The target is a PilZ domain-containing protein from an unclassified Roseateles.

Target sequence: MSTEKDDRRSGSRQVLRTKAQLLFQEGLLLEARTLNLSISGMAIVADGPVAPGTTFALRCFLPVAGSKVELVTQARVVHSIFSNAEGGFAIGIVFVKPSVEVLSLISRALGASR

Starting binder, a minibinder of 65 residues: NKKKIIKAMFKILEAVLEARSRAGDGEARRALEELANAMFRLLGRLAREEEEEEEEEEEEEEEEQ

A model of the two together, with the target as the first chain:
Amino acid sequence: MSTEKDDRRSGSRQVLRTKAQLLFQEGLLLEARTLNLSISGMAIVADGPVAPGTTFALRCFLPVAGSKVELVTQARVVHSIFSNAEGGFAIGIVFVKPSVEVLSLISRALGASR
Amino acid sequence: NKKKIIKAMFKILEAVLEARSRAGDGEARRALEELANAMFRLLGRLAREEEEEEEEEEEEEEEEQ
Repeated sequence: MSTEKDDRRSGSRQVLRTKAQLLFQEGLLLEARTLNLSISGMAIVADGPVAPGTTFALRCFLPVAGSKVELVTQARVVHSIFSNAEGGFAIGIVFVKPSVEVLSLISRALGASR
Repeated sequence: NKKKIIKAMFKILEAVLEARSRAGDGEARRALEELANAMFRLLGRLAREEEEEEEEEEEEEEEEQ
């Protein structure tokens, strides 16, 4: 029997392939590409390493109801591992204190990609 | 000096995002959202310009001549 890991609590992970920007406190801007989206966070690939625990500002565009909606929100790195298969640093991030509206946008983006 | 300005603006961006998460009103939240988006774009542009200026300075120093 499958556990909660792969279903309802966070919704299923959805493929999301778009450009993203990560802006850090010291003024570093990293370009990245997203791999997938869930209600709690994203998987992304970047050309440089980022220490787990680092908080940053994330910018990307979500497909919502036939439109693209700009999302700017705080996020934190959970893990960062170099991956030959992905050709860069695979970075797991979580959203930091997202507002109710941000969560609603993410939920609609996840539903829209069905 | 530019790095100090960028750092201060980043702290303001964080505060705007936190205020957005606490705002329940449509007008205030919408204004904070627009402000956060504009600040991110400005900070990204400033960070990119700073990076380009540092690269140019390093190239001049490597020539030495």

Every structure and every outcome described here is computed by a structure prediction model, and none has been tested by experiment.

### Step 1: L13M and E33Y

Is the L13M, E33Y variant a stronger binder? No, it is predicted to be a weaker one, so the starting design remains the baseline. In that design, L13 on the binder's first helix only grazes the target's L23 and A57, while E33 on the second helix sits near the target's E101, acid beside acid. For the variant, the model settles on no clear placement, so there are no new contacts to read. Removing a like charge might sound helpful, and the old contacts don't explain the drop.

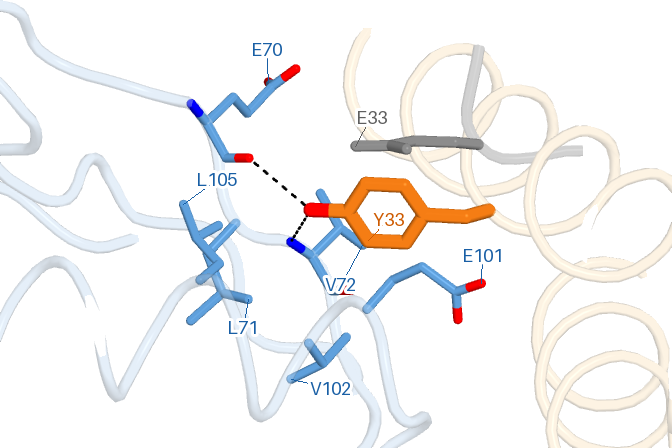
Close-up of E33Y, with the old side chain in gray, the new one in orange and target residues including E70, V72, E101 and V102 in blue. The close-ups each come from a single predicted structure, whose polar contacts are dashed; the text goes by what most predictions agree on, which may be fewer bonds.

### Step 2: K7M

Is it true that K7M would leave binding to the target unaffected? No, binding would be expected to drop, and the baseline stays as it was. K7, on the binder's first helix, makes only a light contact with the target's Q25. Methionine is greasy where lysine is charged, but the variant's placement is unclear, and one light contact is too little to account for the result.

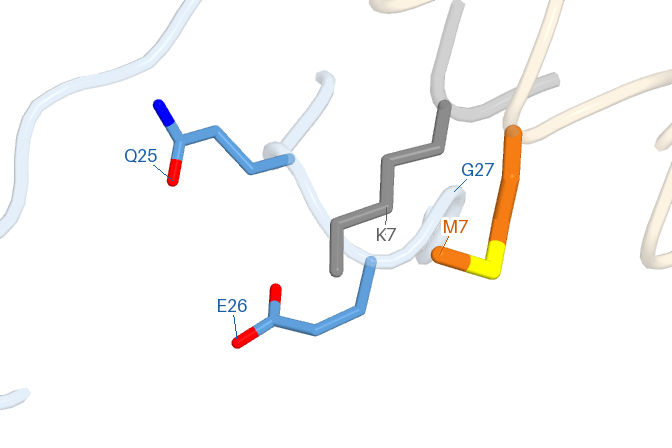
Close-up of K7M near the target's Q25, E26 and G27.

### Step 3: I6N, F10I and F40Q

Kindly let me know what you would expect I6N, F10I and F40Q together to do to the strength of binding, if anything. Probably weaken it, by the model's prediction; none is kept. In the baseline, the binder's I6 lightly touches the target's G27, and F10 lies against L23, F24, Q25 and A57. On the second helix, F40 covers the target's Q21, L23, A57, L58, R59 and V72. The variant has no dependable pose. A likely reason is that the set trades greasy surface for polar groups at I6 and F40, though the three substitutions can't be separated.

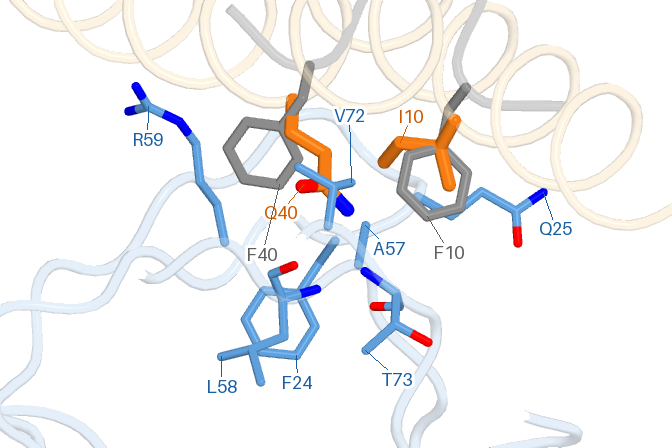
F40Q and F10I laid onto the earlier design's pose, with target residues including F24, A57, L58 and V72.

### Step 4: R48F

Does R48F improve complementarity at the interface with the target? No, binding is predicted to worsen, and R48 stays. This arginine, on the binder's second helix, forms a salt bridge with the target's E31. Phenylalanine carries no charge, so it can't replace that pairing, which may be why the variant does worse. This substitution was made alone, so the drop belongs to it, even though the model gives no firm picture of where the new ring goes.

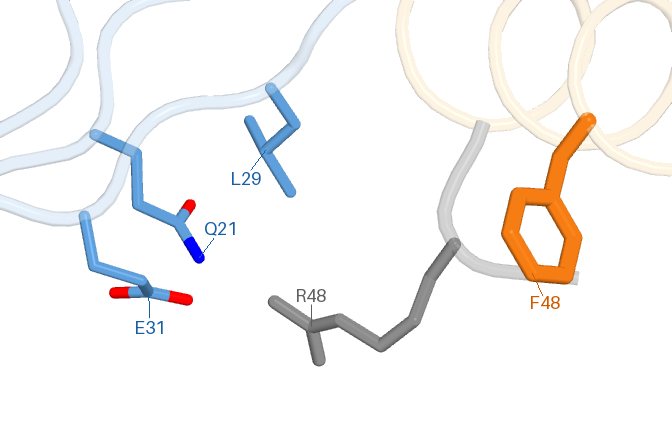
R48F laid onto the earlier design's pose, near the target's Q21, L29 and E31.

### Step 5: L13F and L17F

So if I introduce L13F and L17F, does binding go down? Yes, it is predicted to drop, and the baseline holds. Both leucines are on the binder's first helix: L13 just reaches the target's L23 and A57, and L17 rests against V72 and T73. Phenylalanine is also greasy, so polarity is not the issue. Its larger size may be, although the variant's uncertain placement leaves that open.

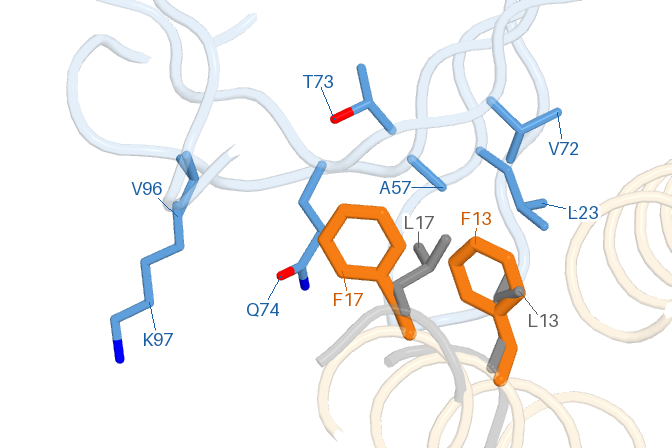
Close-up of L17F and L13F, with target residues including L23, A57, V72 and T73.

### Step 6: R29K and F40Y

Is the R29K, F40Y variant a stronger binder? No, it is predicted to be weaker, and neither substitution is carried forward. On the binder's second helix, R29 pairs with the target's E101 in a salt bridge, and F40 covers its broad patch from Q21 to V72. Both replacements look mild: lysine keeps the positive charge, and tyrosine keeps the ring. Tyrosine's added hydroxyl may suit a largely greasy patch less well, but the model offers no settled pose, and the two effects are mixed.

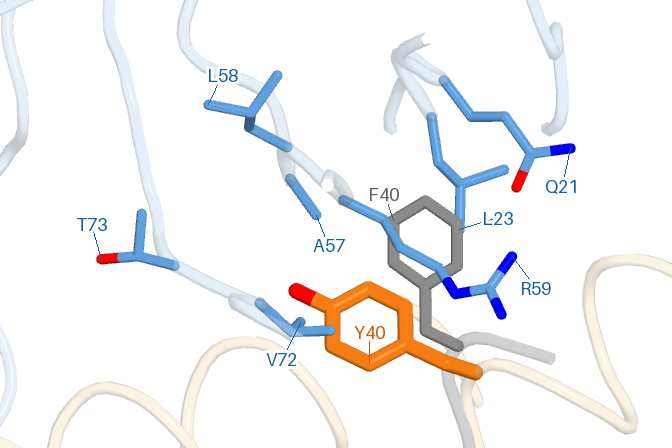
F40Y laid onto the earlier design's pose, with target residues including L23, A57, L58 and V72.

### Step 7: L13N, L17M and R48K

Is it true that L13N, L17M and R48K would leave binding to the target unaffected? No, binding would be expected to drop, so the baseline is unchanged. The binder's L13 and L17 offer greasy side chains to the target's L23, A57, V72 and T73, while R48 pairs with E31. Lysine could in principle keep that charge pairing. Asparagine at 13 is polar where leucine was greasy, a plausible cost, but no substitution here is tested apart from the others.

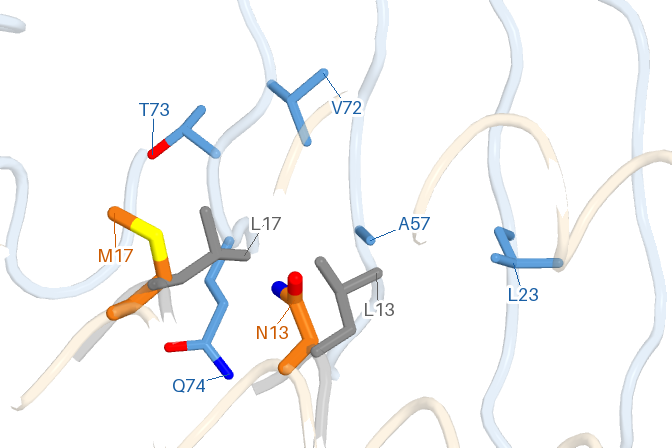
L17M and L13N laid onto the earlier design's pose, near the target's L23, A57, V72 and T73.

### Step 8: L17R and E33L

Kindly let me know what you would expect L17R and E33L to do to the strength of binding, if anything. Probably weaken it, the model predicts, and both are dropped. L17 lies against the target's V72 and T73, and E33 is the binder acid near the target's E101. E33L removes that like charge, yet the pair still does worse. Putting a charged arginine in place of a greasy leucine may be the larger cost, though the pair can't be split.

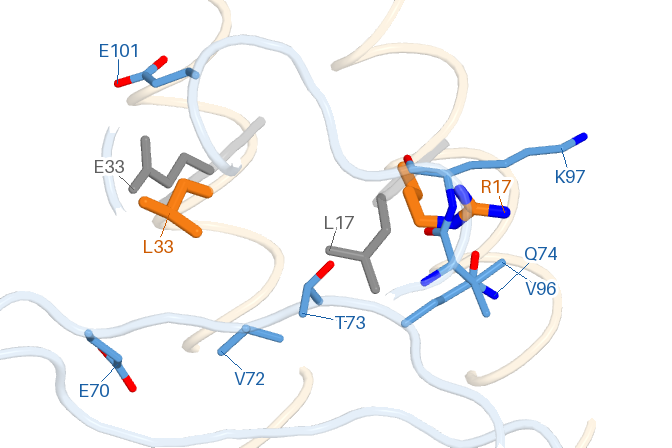
L17R and E33L laid onto the earlier design's pose, with target residues including V72, T73, K97 and E101.

### Step 9: R20A and E33Y

Does the pair R20A and E33Y improve complementarity at the interface with the target? Yes, binding is predicted to improve, and both substitutions join the baseline. R20, on the binder's first helix, had hydrogen-bonded to the backbone of the target's V72; A20 now just brushes S99. Y33 hydrogen-bonds to the V72 backbone instead and lies against E101 and V102. Nearby, the binder's S21 gains contact with K97, and N37 with V72. Swapping an acid near E101 for an uncharged aromatic plausibly helps, but the gain belongs to the pair.

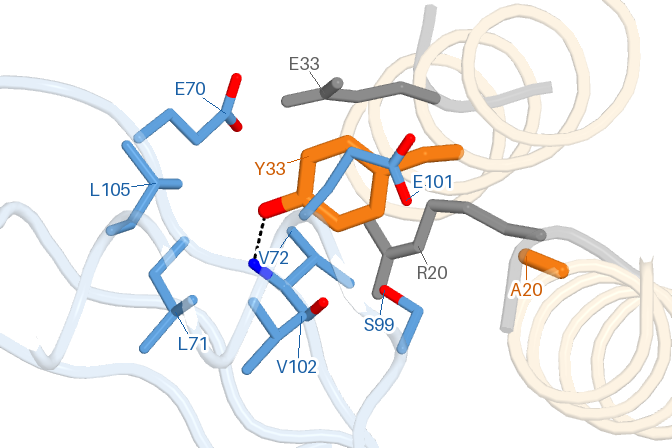
Close-up of E33Y and R20A, with target residues including V72, S99, E101 and V102.

### Step 10: E18R

So if I introduce E18R, does binding go down? Yes, it is predicted to drop by a large margin, and E18 stays. On the binder's first helix, E18 forms a salt bridge with the target's K97. Arginine reverses the charge, setting positive against positive, which is the likely reason for the loss. Nothing else was altered, so the drop can be assigned to this position, although the variant's own pose is not well defined.

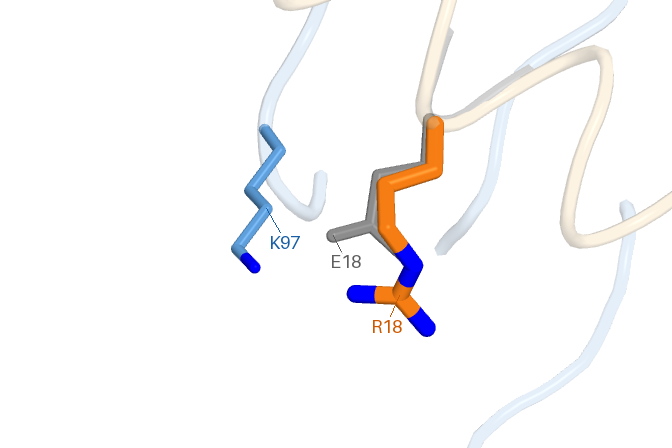
E18R laid onto the earlier design's pose, near the target's K97.

### Step 11: I6V, F40Y and R41T

Is the I6V, F40Y, R41T variant a stronger binder? No, it is predicted to be far weaker, and the baseline stands. The binder's I6 sits against the target's G27, F40 now also reaches L29 within its patch, and R41 makes a salt bridge with E70. Threonine has no charge to offer E70, so losing that pairing may contribute. With three substitutions and no clear pose, the share of each is unknown.

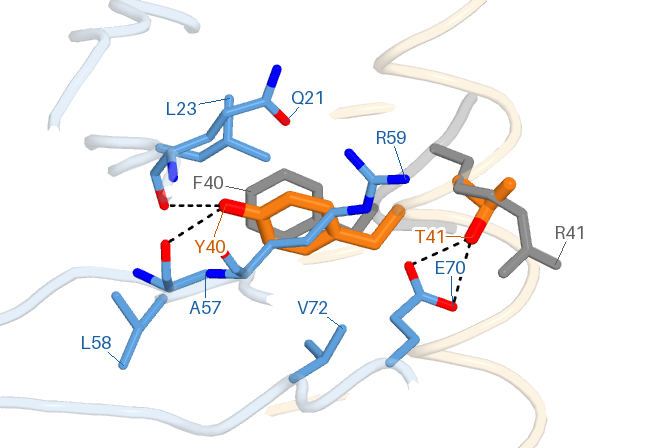
Close-up of F40Y and R41T, with target residues including L23, L58, R59 and E70.

### Step 12: E18D and R29K

Is it true that E18D and R29K would leave binding to the target unaffected? No, binding would be expected to drop sharply, and neither is kept. Both binder residues are in salt bridges, E18 with the target's K97 and R29 with E101, and R29 also touches V100. Each replacement preserves the charge but changes the side chain's size and shape. Charge alone therefore doesn't explain the result, and the model shows no reliable new arrangement.

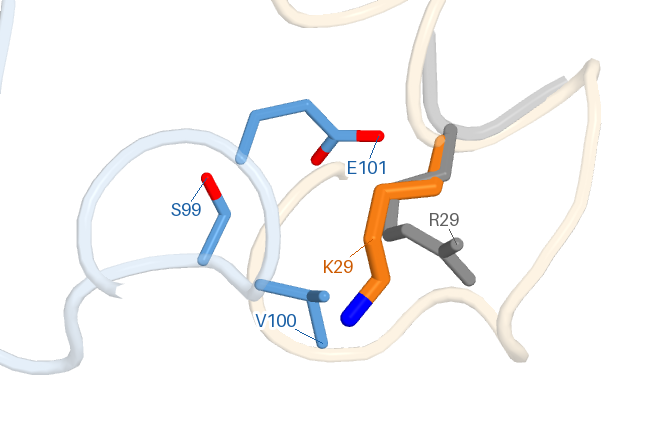
R29K laid onto the earlier design's pose, near the target's S99, V100 and E101.

### Step 13: N37L

Kindly let me know what you would expect N37L to do to the strength of binding, if anything. Probably strengthen it, according to the model, and L37 enters the baseline. The position is on the binder's second helix, and both the old and new side chains lie against the target's E70 and V72. The partners are the same, but leucine is greasy where asparagine is polar, which probably suits V72 better. As a lone substitution, it can take the credit for the predicted gain.

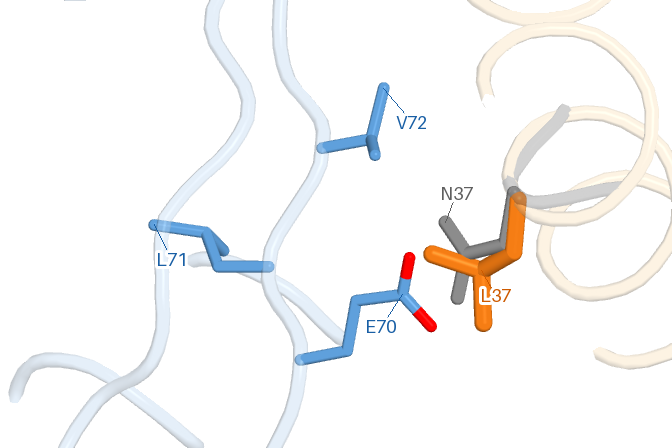
Close-up of N37L, near the target's E70, L71 and V72.

### Step 14: A20P and F40P

Does the pair A20P and F40P improve complementarity at the interface with the target? No, binding is predicted to worsen greatly, and both are discarded. A20 only skims the target's S99, whereas F40 covers the wide patch that includes L23, L29, L58 and V72. Proline fits poorly within a helix, and F40P also removes a large aromatic side chain. Either could plausibly hurt, but the pair was tried together and its pose is unresolved.

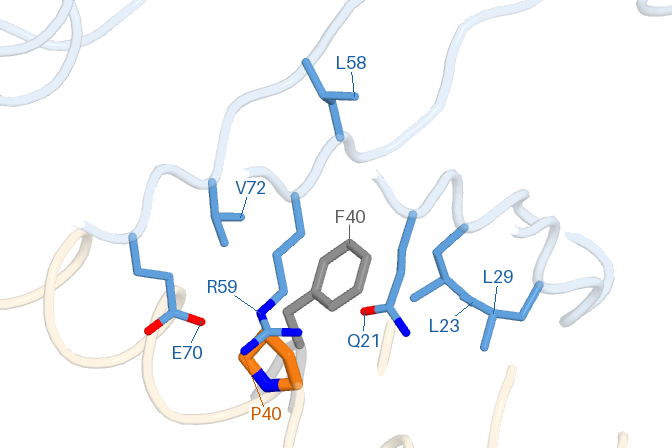
F40P laid onto the earlier design's pose, with target residues including L23, L29, L58 and V72.

### Step 15: E14D and F40Y

So if I introduce E14D and F40Y, does binding go down? Yes, it is predicted to drop by a wide margin, and the baseline is kept. The binder's E14, on the first helix, has only a slight contact with the target's T55 and Q74, and aspartate keeps its charge. F40 has far more contact to lose. Tyrosine's extra polarity is again a possible cause, but F40Y has yet to be tried alone.

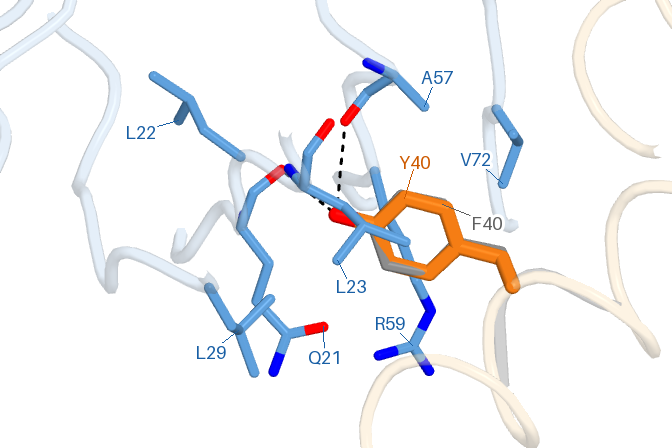
Close-up of F40Y, with target residues including Q21, L23, L29 and V72.

### Step 16: E14M and E18D

Is the E14M, E18D variant a stronger binder? Yes, it is predicted to be stronger, and both substitutions are carried forward. Where E14 barely met the target's T55 and Q74, M14 settles against F56, A57 and Q74. D18 keeps the salt bridge to K97 that E18 had. The greasier side chain at 14 probably suits F56 and A57, though the gain is shared by the pair.

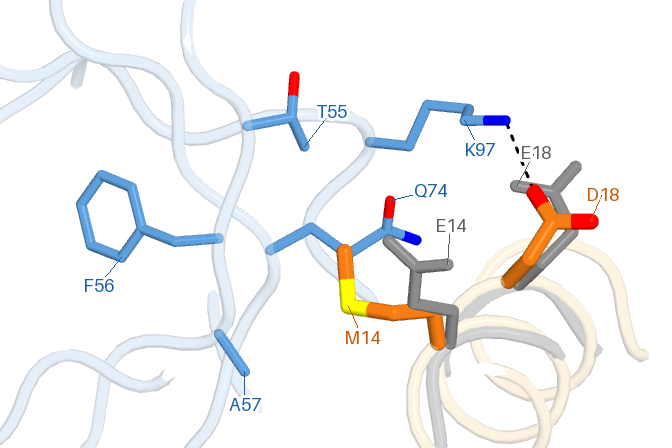
Close-up of E14M and E18D, with target residues including F56, A57, Q74 and K97.

### Step 17: K7M, L43T and E53R

Is it true that K7M, L43T and E53R would leave binding to the target unaffected? No, binding would be expected to rise, and all three join the baseline. The contacts hardly move: the binder's residue 7 stays against the target's E26, residue 43 on the second helix stays against L23, and residue 53 has no steady contact before or after. They don't explain the gain, nor why K7M does well here after doing poorly alone in the starting design.

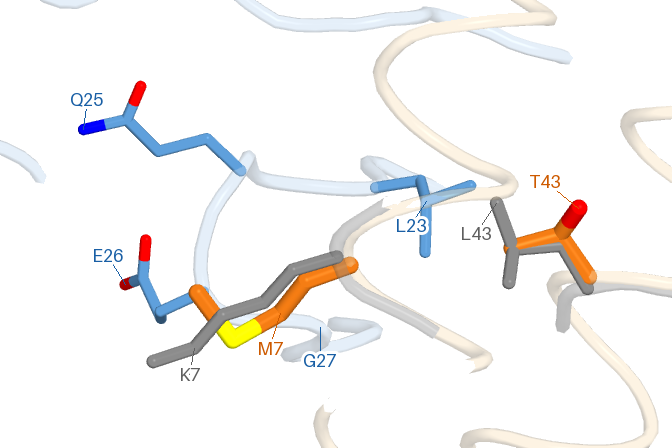
Close-up of K7M and L43T, near the target's L23, Q25, E26 and G27.

### Step 18: F10M and D18N

Kindly let me know what you would expect F10M and D18N to do to the strength of binding, if anything. Probably weaken it, the model predicts, so F10 and D18 remain. M10 keeps the contacts of F10 with the target's L23, F24 and Q25. N18, however, has no charge, and the salt bridge to K97 shrinks to a faint touch on Q74 and K97. That loss is the likelier cause, although giving up the aromatic ring at 10 could also matter.

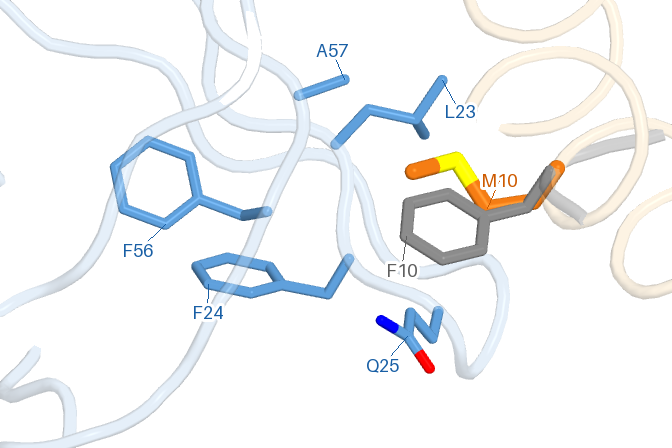
Close-up of F10M, with target residues including L23, F24, Q25 and A57.

### Step 19: I6V and G24E

Does the pair I6V and G24E improve complementarity at the interface with the target? No, binding is predicted to be about the same, and the baseline stays as it is. Valine is slightly smaller than isoleucine but equally greasy, and it still rests against the target's G27. Position 24, in the binder's loop, has no steady target contact with either residue. Little changes at the interface, in keeping with the flat result.

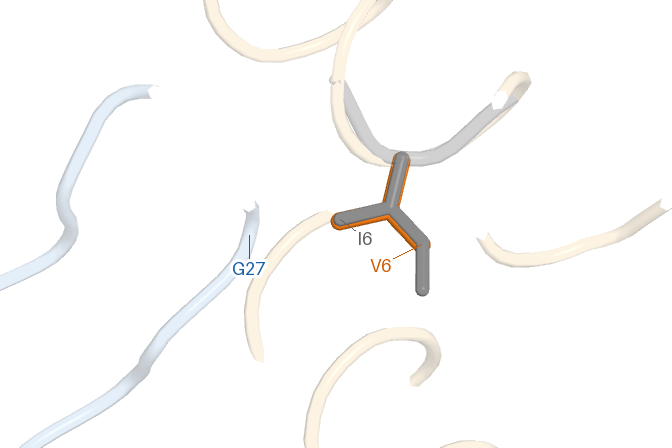
Close-up of I6V, near the target's G27.

The best design overall is therefore the one from step 17, predicted to bind far better than the start.

Final binder: NKKKIIMAMFKILMAVLDAASRAGDGEARRALYELALAMFRLTGRLAREEEEREEEEEEEEEEEQ

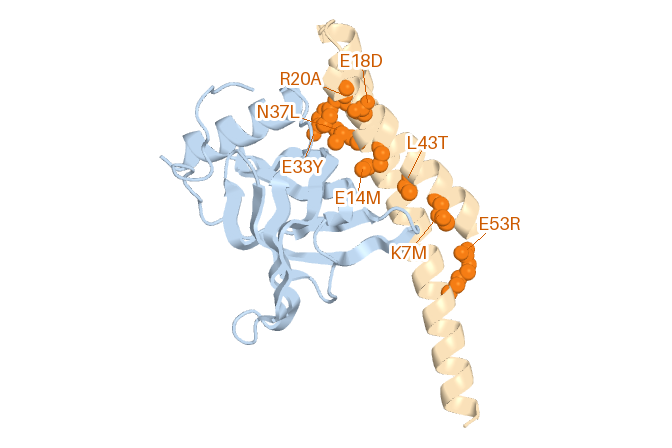
The whole final complex, target in pale blue and binder in pale orange, with the side chains that differ from the start as orange spheres.

### What this target wants from a binder

The predictions favor a greasy core flanked by well-placed charges. At the center is F40, spread over the target's Q21, L23, L29, A57, L58, R59 and V72. Tyrosine, glutamine and proline there all came with predicted losses, always alongside other substitutions, so keeping phenylalanine is the cautious choice. F10, L13 and L17 extend this surface, and none of the replacements tried at them accompanied a gain. L37 has the clearest support, since N37L helped alone. M14 looks favorable beside F56 and A57, but it arrived with E18D.

Around this core, charge needs to match. Position 18 calls for an acid facing K97: reversing the charge alone was predicted to be very costly, while aspartate kept the pairing. R29 and R41 face E101 and E70, and variants that changed them did worse, though never in isolation. R48 mattered in the starting design, where losing its charge weakened predicted binding, but it is not among the final design's main contacts.

Position 33 seems to favor tyrosine over an acid near E101, with a caveat: E33Y gained alongside R20A and lost alongside L13M. Position 7 also depends on its surroundings, and valine appears tolerable at position 6.

What to avoid, then, is a positive charge facing K97, polar or charged residues in the greasy core, and proline within the helices, the last two inferred from combined substitutions.